Fitting a nanobody to a strand and helix of a DUF3888 protein

A site built from strands and a helix poses a mixed chemical problem: backbone groups need hydrogen-bond partners, nonpolar side chains need cover, and charges need water or a countercharge. Such a site on a DUF3888 domain-containing protein from Bacillaceae was the target for this ranked series of nanobody variants. All structures and outcomes were model predictions, and experiments might show otherwise.

Target sequence: MKMGKKDVIEEKLLRFAAPNLYQKMVDVFSSYNIHSYDIYATVVKQEKGYDLTLRFSQSFSQSVTAFVSFEQAKNPDEEVTSFLKETAEKCKNQLISDYYKMIKL

Starting nanobody: QVQLVETGGGLVQPGGSLRLSCTASGYTFSMFAMNWVRQAPGKGLEWLSGIKASDDSTYYVDSVKGRFTISRDNAKNTLYLQMNSLQPDDTAVYFCARSNSPSFGLANMDYWGQGTQVTVSS

Co-folded model of the target and the binder:
Amino acid sequence: MKMGKKDVIEEKLLRFAAPNLYQKMVDVFSSYNIHSYDIYATVVKQEKGYDLTLRFSQSFSQSVTAFVSFEQAKNPDEEVTSFLKETAEKCKNQLISDYYKMIKL
Amino acid sequence: QVQLVETGGGLVQPGGSLRLSCTASGYTFSMFAMNWVRQAPGKGLEWLSGIKASDDSTYYVDSVKGRFTISRDNAKNTLYLQMNSLQPDDTAVYFCARSNSPSFGLANMDYWGQGTQVTVSS
């Protein structure tokens, strides 16, 4: 087993680490009527890209992580767009579910 | 809709080998870390192996290290588990699962297959 130096994993805000990807996320999520303040997006830098984590739902208790290459972060492609749409749909469904839980007797 | 379908299970003698496949659809397979998990009769879920999307690095629980090999083919949207030197204690239902976190853990998996039975018996 590797001893000693494990990479120090530092989460950074997507908005500052990869602004073009952040803007793509905002654009995709807004088409699902999800405001940017409802999503907490962070990255952890890897050798050839980022591990992107989107957190949502009440207290950001739900999350999803996917790998994006550095090129995809600069120039979001159809793979990234598909991931963002899947996540936006999951987020919308979770928000709807959270609402119904709140109003149940 | 995300779907994961395992195939390749069956009955095998002790010392034998099997290769499991997990075919993914409904999402961008290449962007996600993937896992194999098993459940032996009457027992809980046991994480076995994971493979990262970022660099295809592989991770194993100690009990299968050296015997099992995880791999993926992104062009075929397929995850594999090569299982060698199988023993009766390896008898279980084997599941593939998609990670929703950088960490490998049972709580960090959002989509699961239905599983494939592996039985190791004389």

Numbering runs sequentially along each chain, without an antibody scheme. At the start, the binder's CDR1 lay across target strand residues V64 to F67 and helix residues E79, V80 and F83. CDR2 met target Q46 and F67, and CDR3 reached target T65, E86 and K90. Each round was built on and compared with the working design, the best variant up to that point.

Round 1 was M31I. Binder M31, in CDR1, lay against target A66, E79, V80 and F83, and its backbone hydrogen-bonded to that of F67. With this substitution, affinity was predicted to fall sharply. No reliable binding pose emerged, so contacts could not explain the loss, though isoleucine's branch next to the backbone may have fitted poorly.

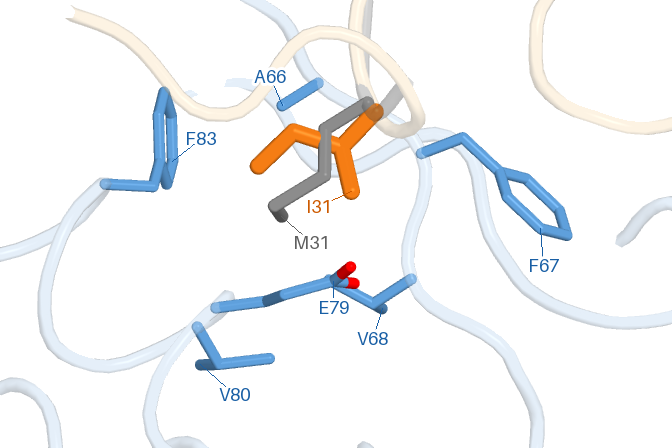
Binder M31I with target A66, F67, V68, E79, V80 and F83, showing the old side chain in gray, the new in orange and target residues in blue. Here and below, any dashes link polar atoms that lie close in one sampled model; the text counts only contacts that most of the models share.

Round 2 was P102T, replacing a CDR3 proline that rested on target T65. The change seemed to help modelled binding and entered the working design. Threonine touched target D51 instead, perhaps because removing the proline ring let the loop settle differently.

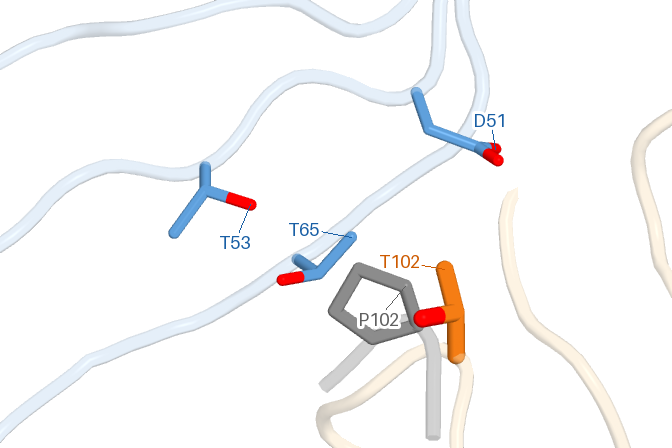
Binder P102T with target D51, T53 and T65.

Round 3 examined S54T in CDR2, where serine sat against target Q46 and F67. The predicted call was greatly reduced binding. Threonine kept both partners, so the contacts gave no explanation, although its added methyl group may have crowded the loop.

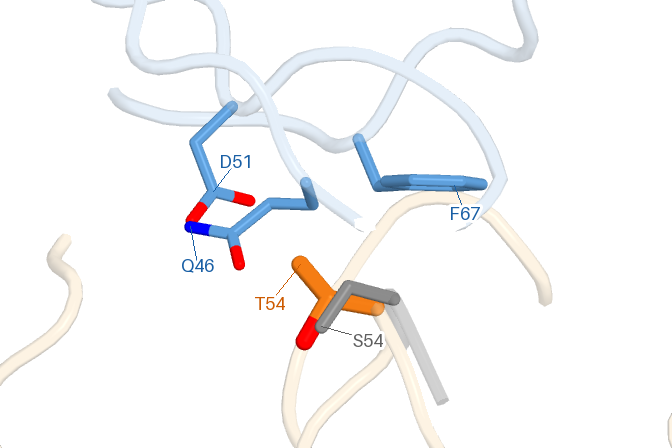
Binder S54T with target Q46, D51 and F67.

Round 4 was K52R, at a CDR2 lysine with no lasting target contact. With arginine there, affinity was expected to hold about steady, and lysine stayed. Arginine reached target M3 and hydrogen-bonded to Q46, gains possibly offset by the cost of immobilizing a long side chain.

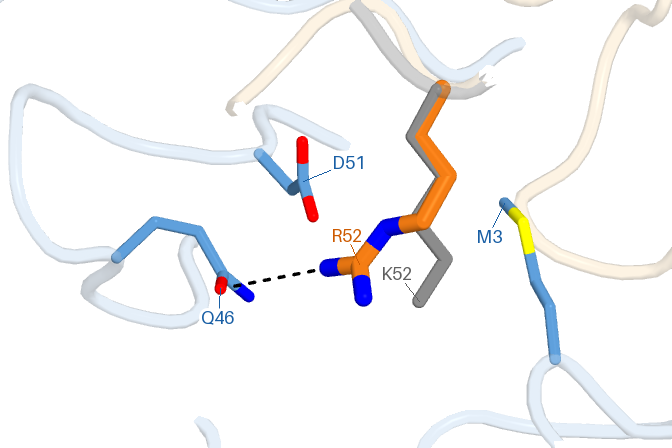
Binder K52R with target M3, Q46 and D51.

Round 5 was A33Q, at a CDR1 alanine that made no consistent contact with the target. It appeared to help computed binding and was carried forward with P102T. Glutamine made no consistent contact either, but binder T28 gained a hydrogen bond to the backbone of target E79, and binder D110 no longer sat near the like charge of target E86. The benefit was probably indirect, through loop positioning.

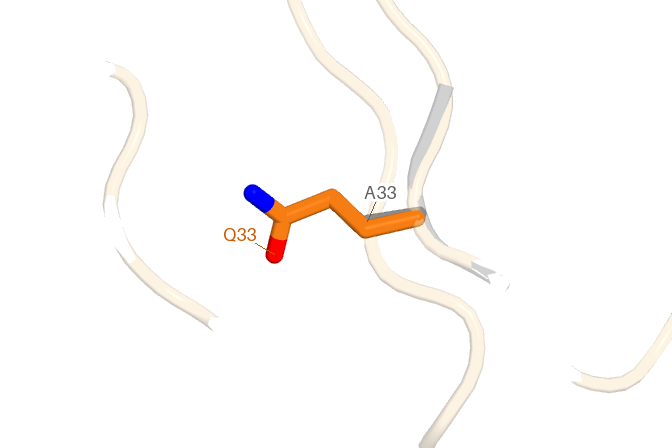
Binder A33Q, with no target residue close enough to be drawn.

Round 6 looked at A53I in CDR2, where alanine touched target F67. The prediction was much weaker binding. Isoleucine still met F67, suggesting that a larger nonpolar group found no new partner and was harder to accommodate.

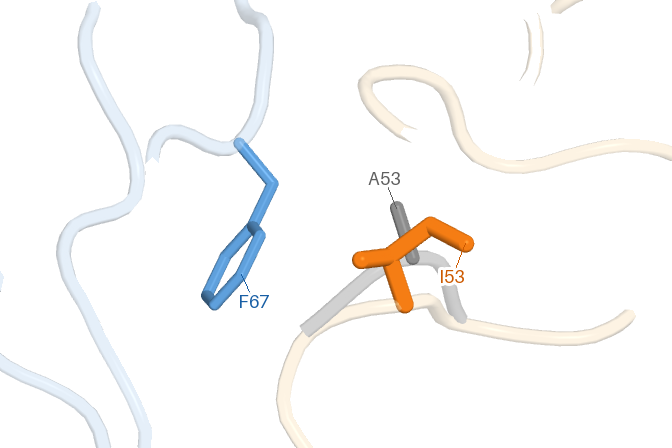
Binder A53I with target F67.

Round 7 was S54N, at the serine beside target Q46 and F67. Were the binder to carry it, predicted affinity would fall. Asparagine kept both contacts and added a hydrogen bond to Q46, which apparently did not repay the cost of fitting a larger polar group.

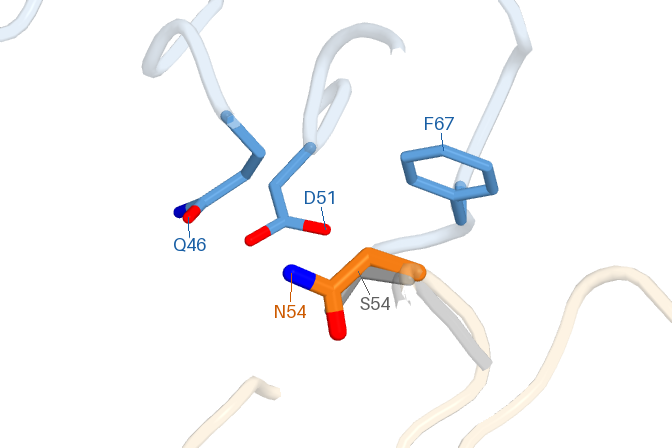
Binder S54N with target Q46, D51 and F67.

Round 8 combined M31I/F32I. Binder M31 bridged the target's strand and helix, while F32 lay on target A66 and F83. The pair seemed to hurt modelled binding badly. I32 kept its partners, but I31 lost target V80 and binder T28 lost its hydrogen bond to E79. M31I had fared poorly alone and could have accounted for the loss, leaving the effect of F32I unresolved.

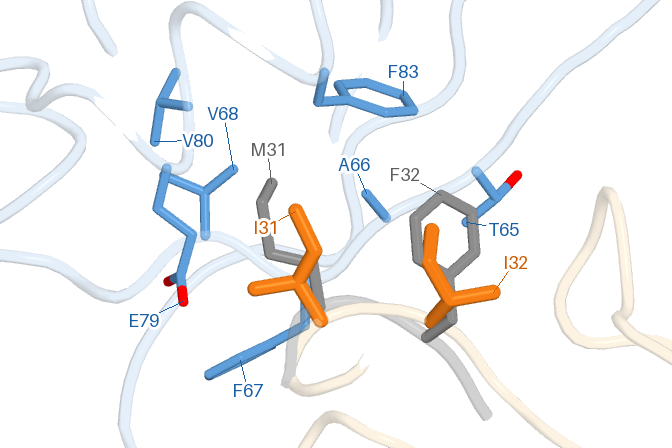
Binder M31I/F32I with target T65, A66, F67, V68, E79, V80 and F83.

Round 9 examined N100M/D110N in CDR3. Binder N100 shared a backbone hydrogen bond with target T65, and D110 formed a salt bridge with target K90. The predicted call was a large reduction in binding. M100 preserved the backbone bond, whereas neutral N110 lost its hold on the target. The missing salt bridge was a plausible cause, though neither substitution was tested alone.

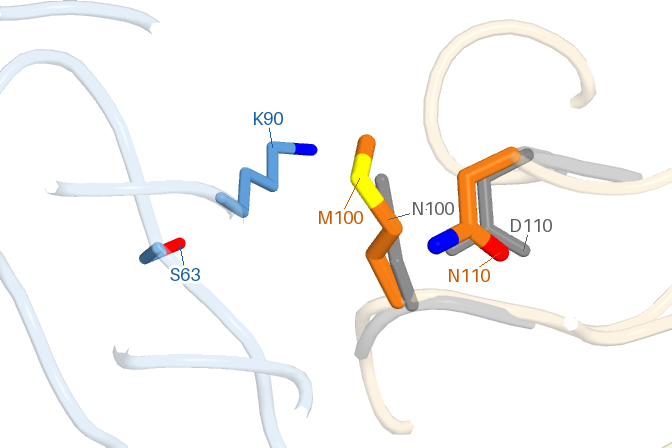
Binder N100M/D110N with target S63 and K90.

Round 10 was M31W, replacing the methionine nestled among target A66, E79, V80 and F83. With tryptophan there, affinity was expected to drop steeply. It kept the old contacts, added packing against target F67, V68 and Q72, and hydrogen-bonded to Q72, but binder T28 came away from E79. The bulky ring probably gained its contacts by displacing the neighboring part of CDR1.

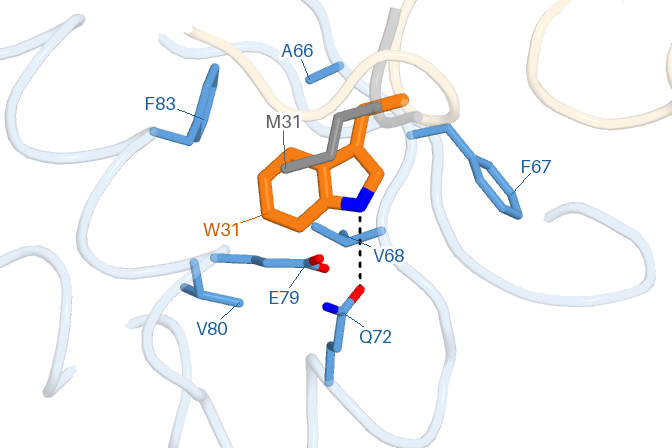
Binder M31W with target A66, F67, V68, Q72, E79, V80 and F83.

Round 11 was M31L, at the same methionine between strand and helix. It appeared to hurt computed binding. Leucine retained the backbone bond to target F67 but packed only against F83. Although similar in volume, its forked side chain apparently lacked methionine's reach.

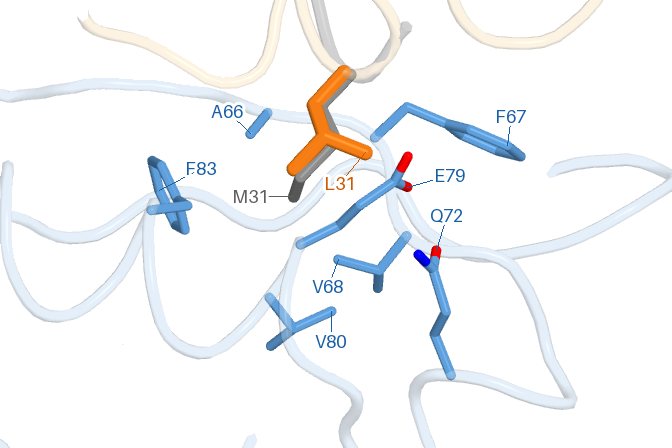
Binder M31L with target A66, F67, V68, Q72, E79, V80 and F83.

Round 12 looked at S54L, again replacing the serine that touched target Q46 and F67. The prediction was far weaker binding. Leucine kept F67 but lost Q46 in a shifted pose, which, alongside S54T and S54N, suggested little room for anything larger than serine.

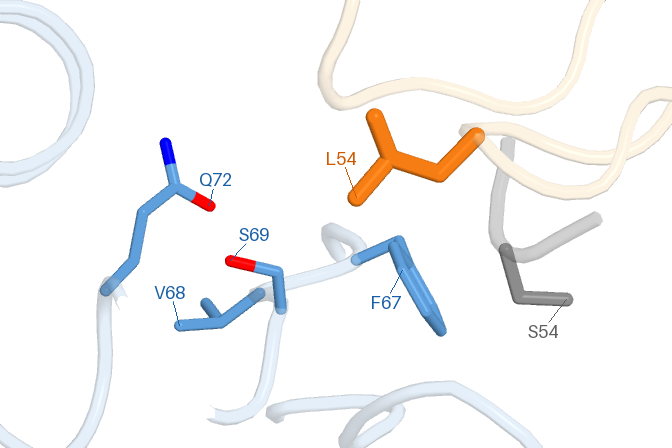
Binder S54L with target F67, V68, S69 and Q72, the old binder superimposed on the new pose.

Round 13 was M31V, shortening the side chain that met target A66, E79, V80 and F83. Were the binder to carry it, modelled affinity would fall a long way. Valine kept A66, E79 and the backbone bond to F67 but lost V80 and F83. It was probably too short to cover these nonpolar helix residues.

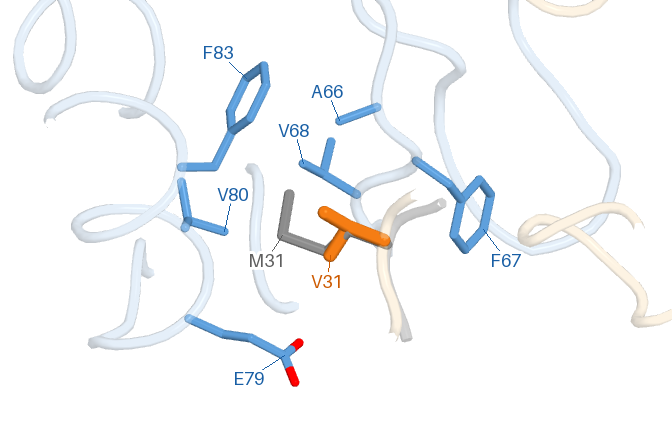
Binder M31V with target A66, F67, V68, E79, V80 and F83.

Round 14 was N100S, at the CDR3 residue paired with the backbone of target T65. It seemed neutral for predicted binding, and asparagine stayed. Serine made the same bond, as was reasonable for an interaction that used no side-chain atoms.

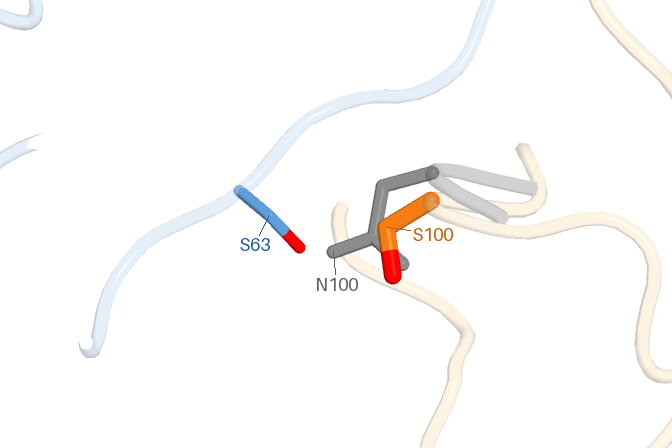
Binder N100S with target S63.

Round 15 examined F32I/S54A. Binder F32 touched target A66 and F83, and S54 touched target Q46 and F67. The predicted call was reduced binding. A54 kept both partners, while I32 lost F83. Binder N100 gained a backbone hydrogen bond to target T65, but binder T28 lost its bond to E79. Losing either the aromatic ring or the serine hydroxyl could have been responsible.

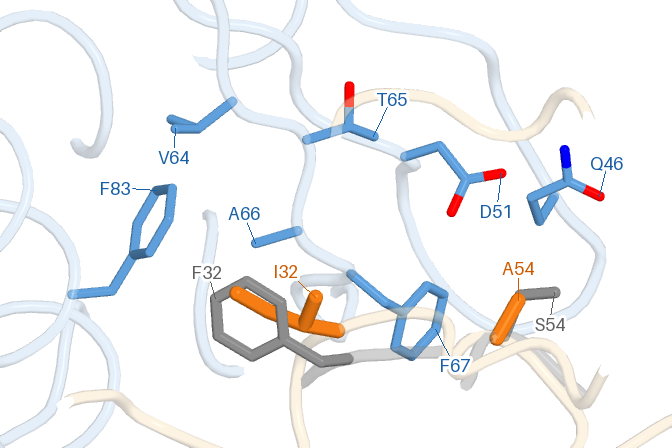
Binder F32I/S54A with target Q46, D51, V64, T65, A66, F67 and F83.

Round 16 was T28N in CDR1, where threonine lay against target E79 and hydrogen-bonded to its backbone. With asparagine there, affinity was expected to fall. Both interactions survived, so the contacts left the decline unexplained.

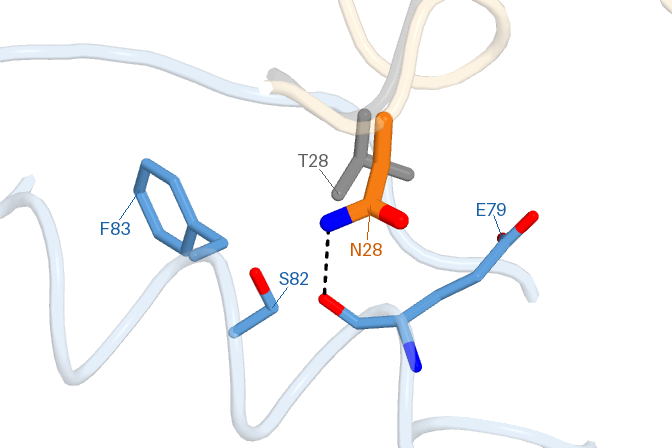
Binder T28N with target E79, S82 and F83.

Round 17 combined R98W/Y111L in CDR3. Binder R98 formed a salt bridge with target E86 while lying near the like charge of K90, and binder Y111 only grazed K90. The pair appeared to hurt computed binding severely. No dependable pose was obtained. Trading a salt bridge for a bulky ring may have mattered, but the substitutions could not be judged separately.

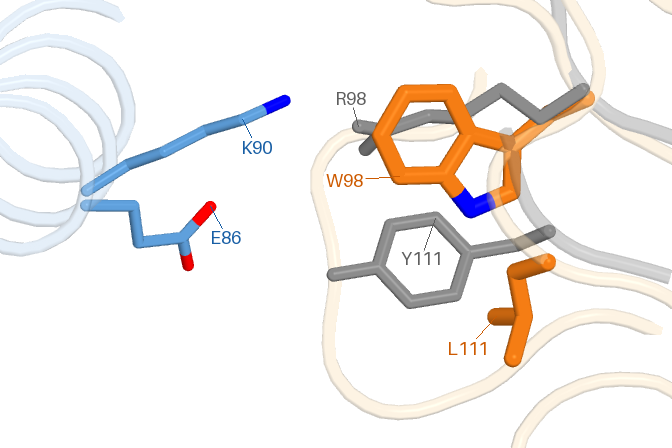
Binder R98W/Y111L with target E86 and K90.

Round 18 looked at T28S/G105D. Binder T28 touched target E79 and bonded to its backbone, while G105 in CDR3 had no lasting target contact. The predicted call was enhanced binding, and both entered the working design. S28 preserved the E79 interactions, and D105 found no steady partner. Binder Y111 now rested on target K90, although binder D110 again approached the like charge of E86. A small loop adjustment may have helped, but neither substitution could take sole credit.

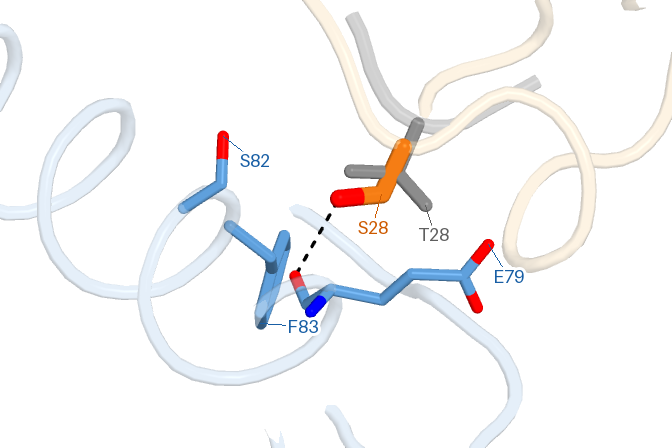
Binder T28S with target E79, S82 and F83.

The best design overall carried T28S/A33Q/P102T/G105D. It ranked far above the start in predicted binding, with a confidently modelled interface.

Final nanobody: QVQLVETGGGLVQPGGSLRLSCTASGYSFSMFQMNWVRQAPGKGLEWLSGIKASDDSTYYVDSVKGRFTISRDNAKNTLYLQMNSLQPDDTAVYFCARSNSTSFDLANMDYWGQGTQVTVSS

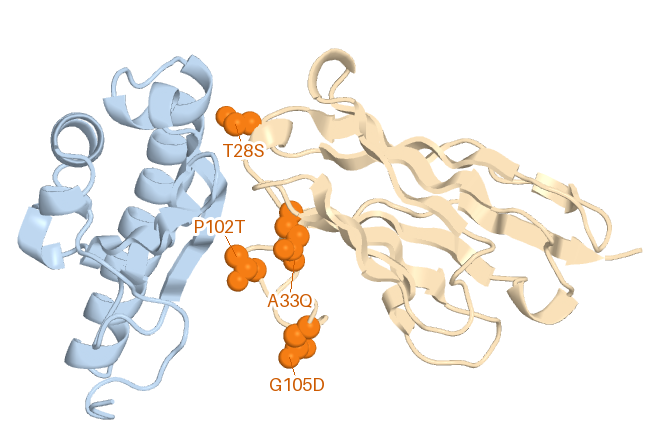
The whole final complex, with the target pale blue, the binder pale orange and side chains that differ from the start as orange spheres.

The predictions favored a binder that paired its backbone with target F67 and T65 through positions 31 and 100 while covering the adjacent helix. At binder position 31, long, unbranched methionine outperformed isoleucine, leucine, valine and tryptophan, whereas position 100 accepted asparagine or serine. Small binder residues, A53 and S54, suited the surface around target F67, and a small hydroxyl-bearing residue at position 28 suited target E79. The predictions also supported keeping the binder's aromatic F32 against target F83 and its charged R98 and D110 opposite target E86 and K90, though that evidence came only from paired substitutions.

Binder Q33 and T102 were favored despite having no steady target contact in the final complex, which suggested a role in shaping the loops. The changes to avoid, on these predictions, were branching or a large ring at 31, added bulk at 53 or 54, asparagine at 28, and probably the loss of either salt bridge. Extra contacts alone were no guarantee of stronger predicted binding.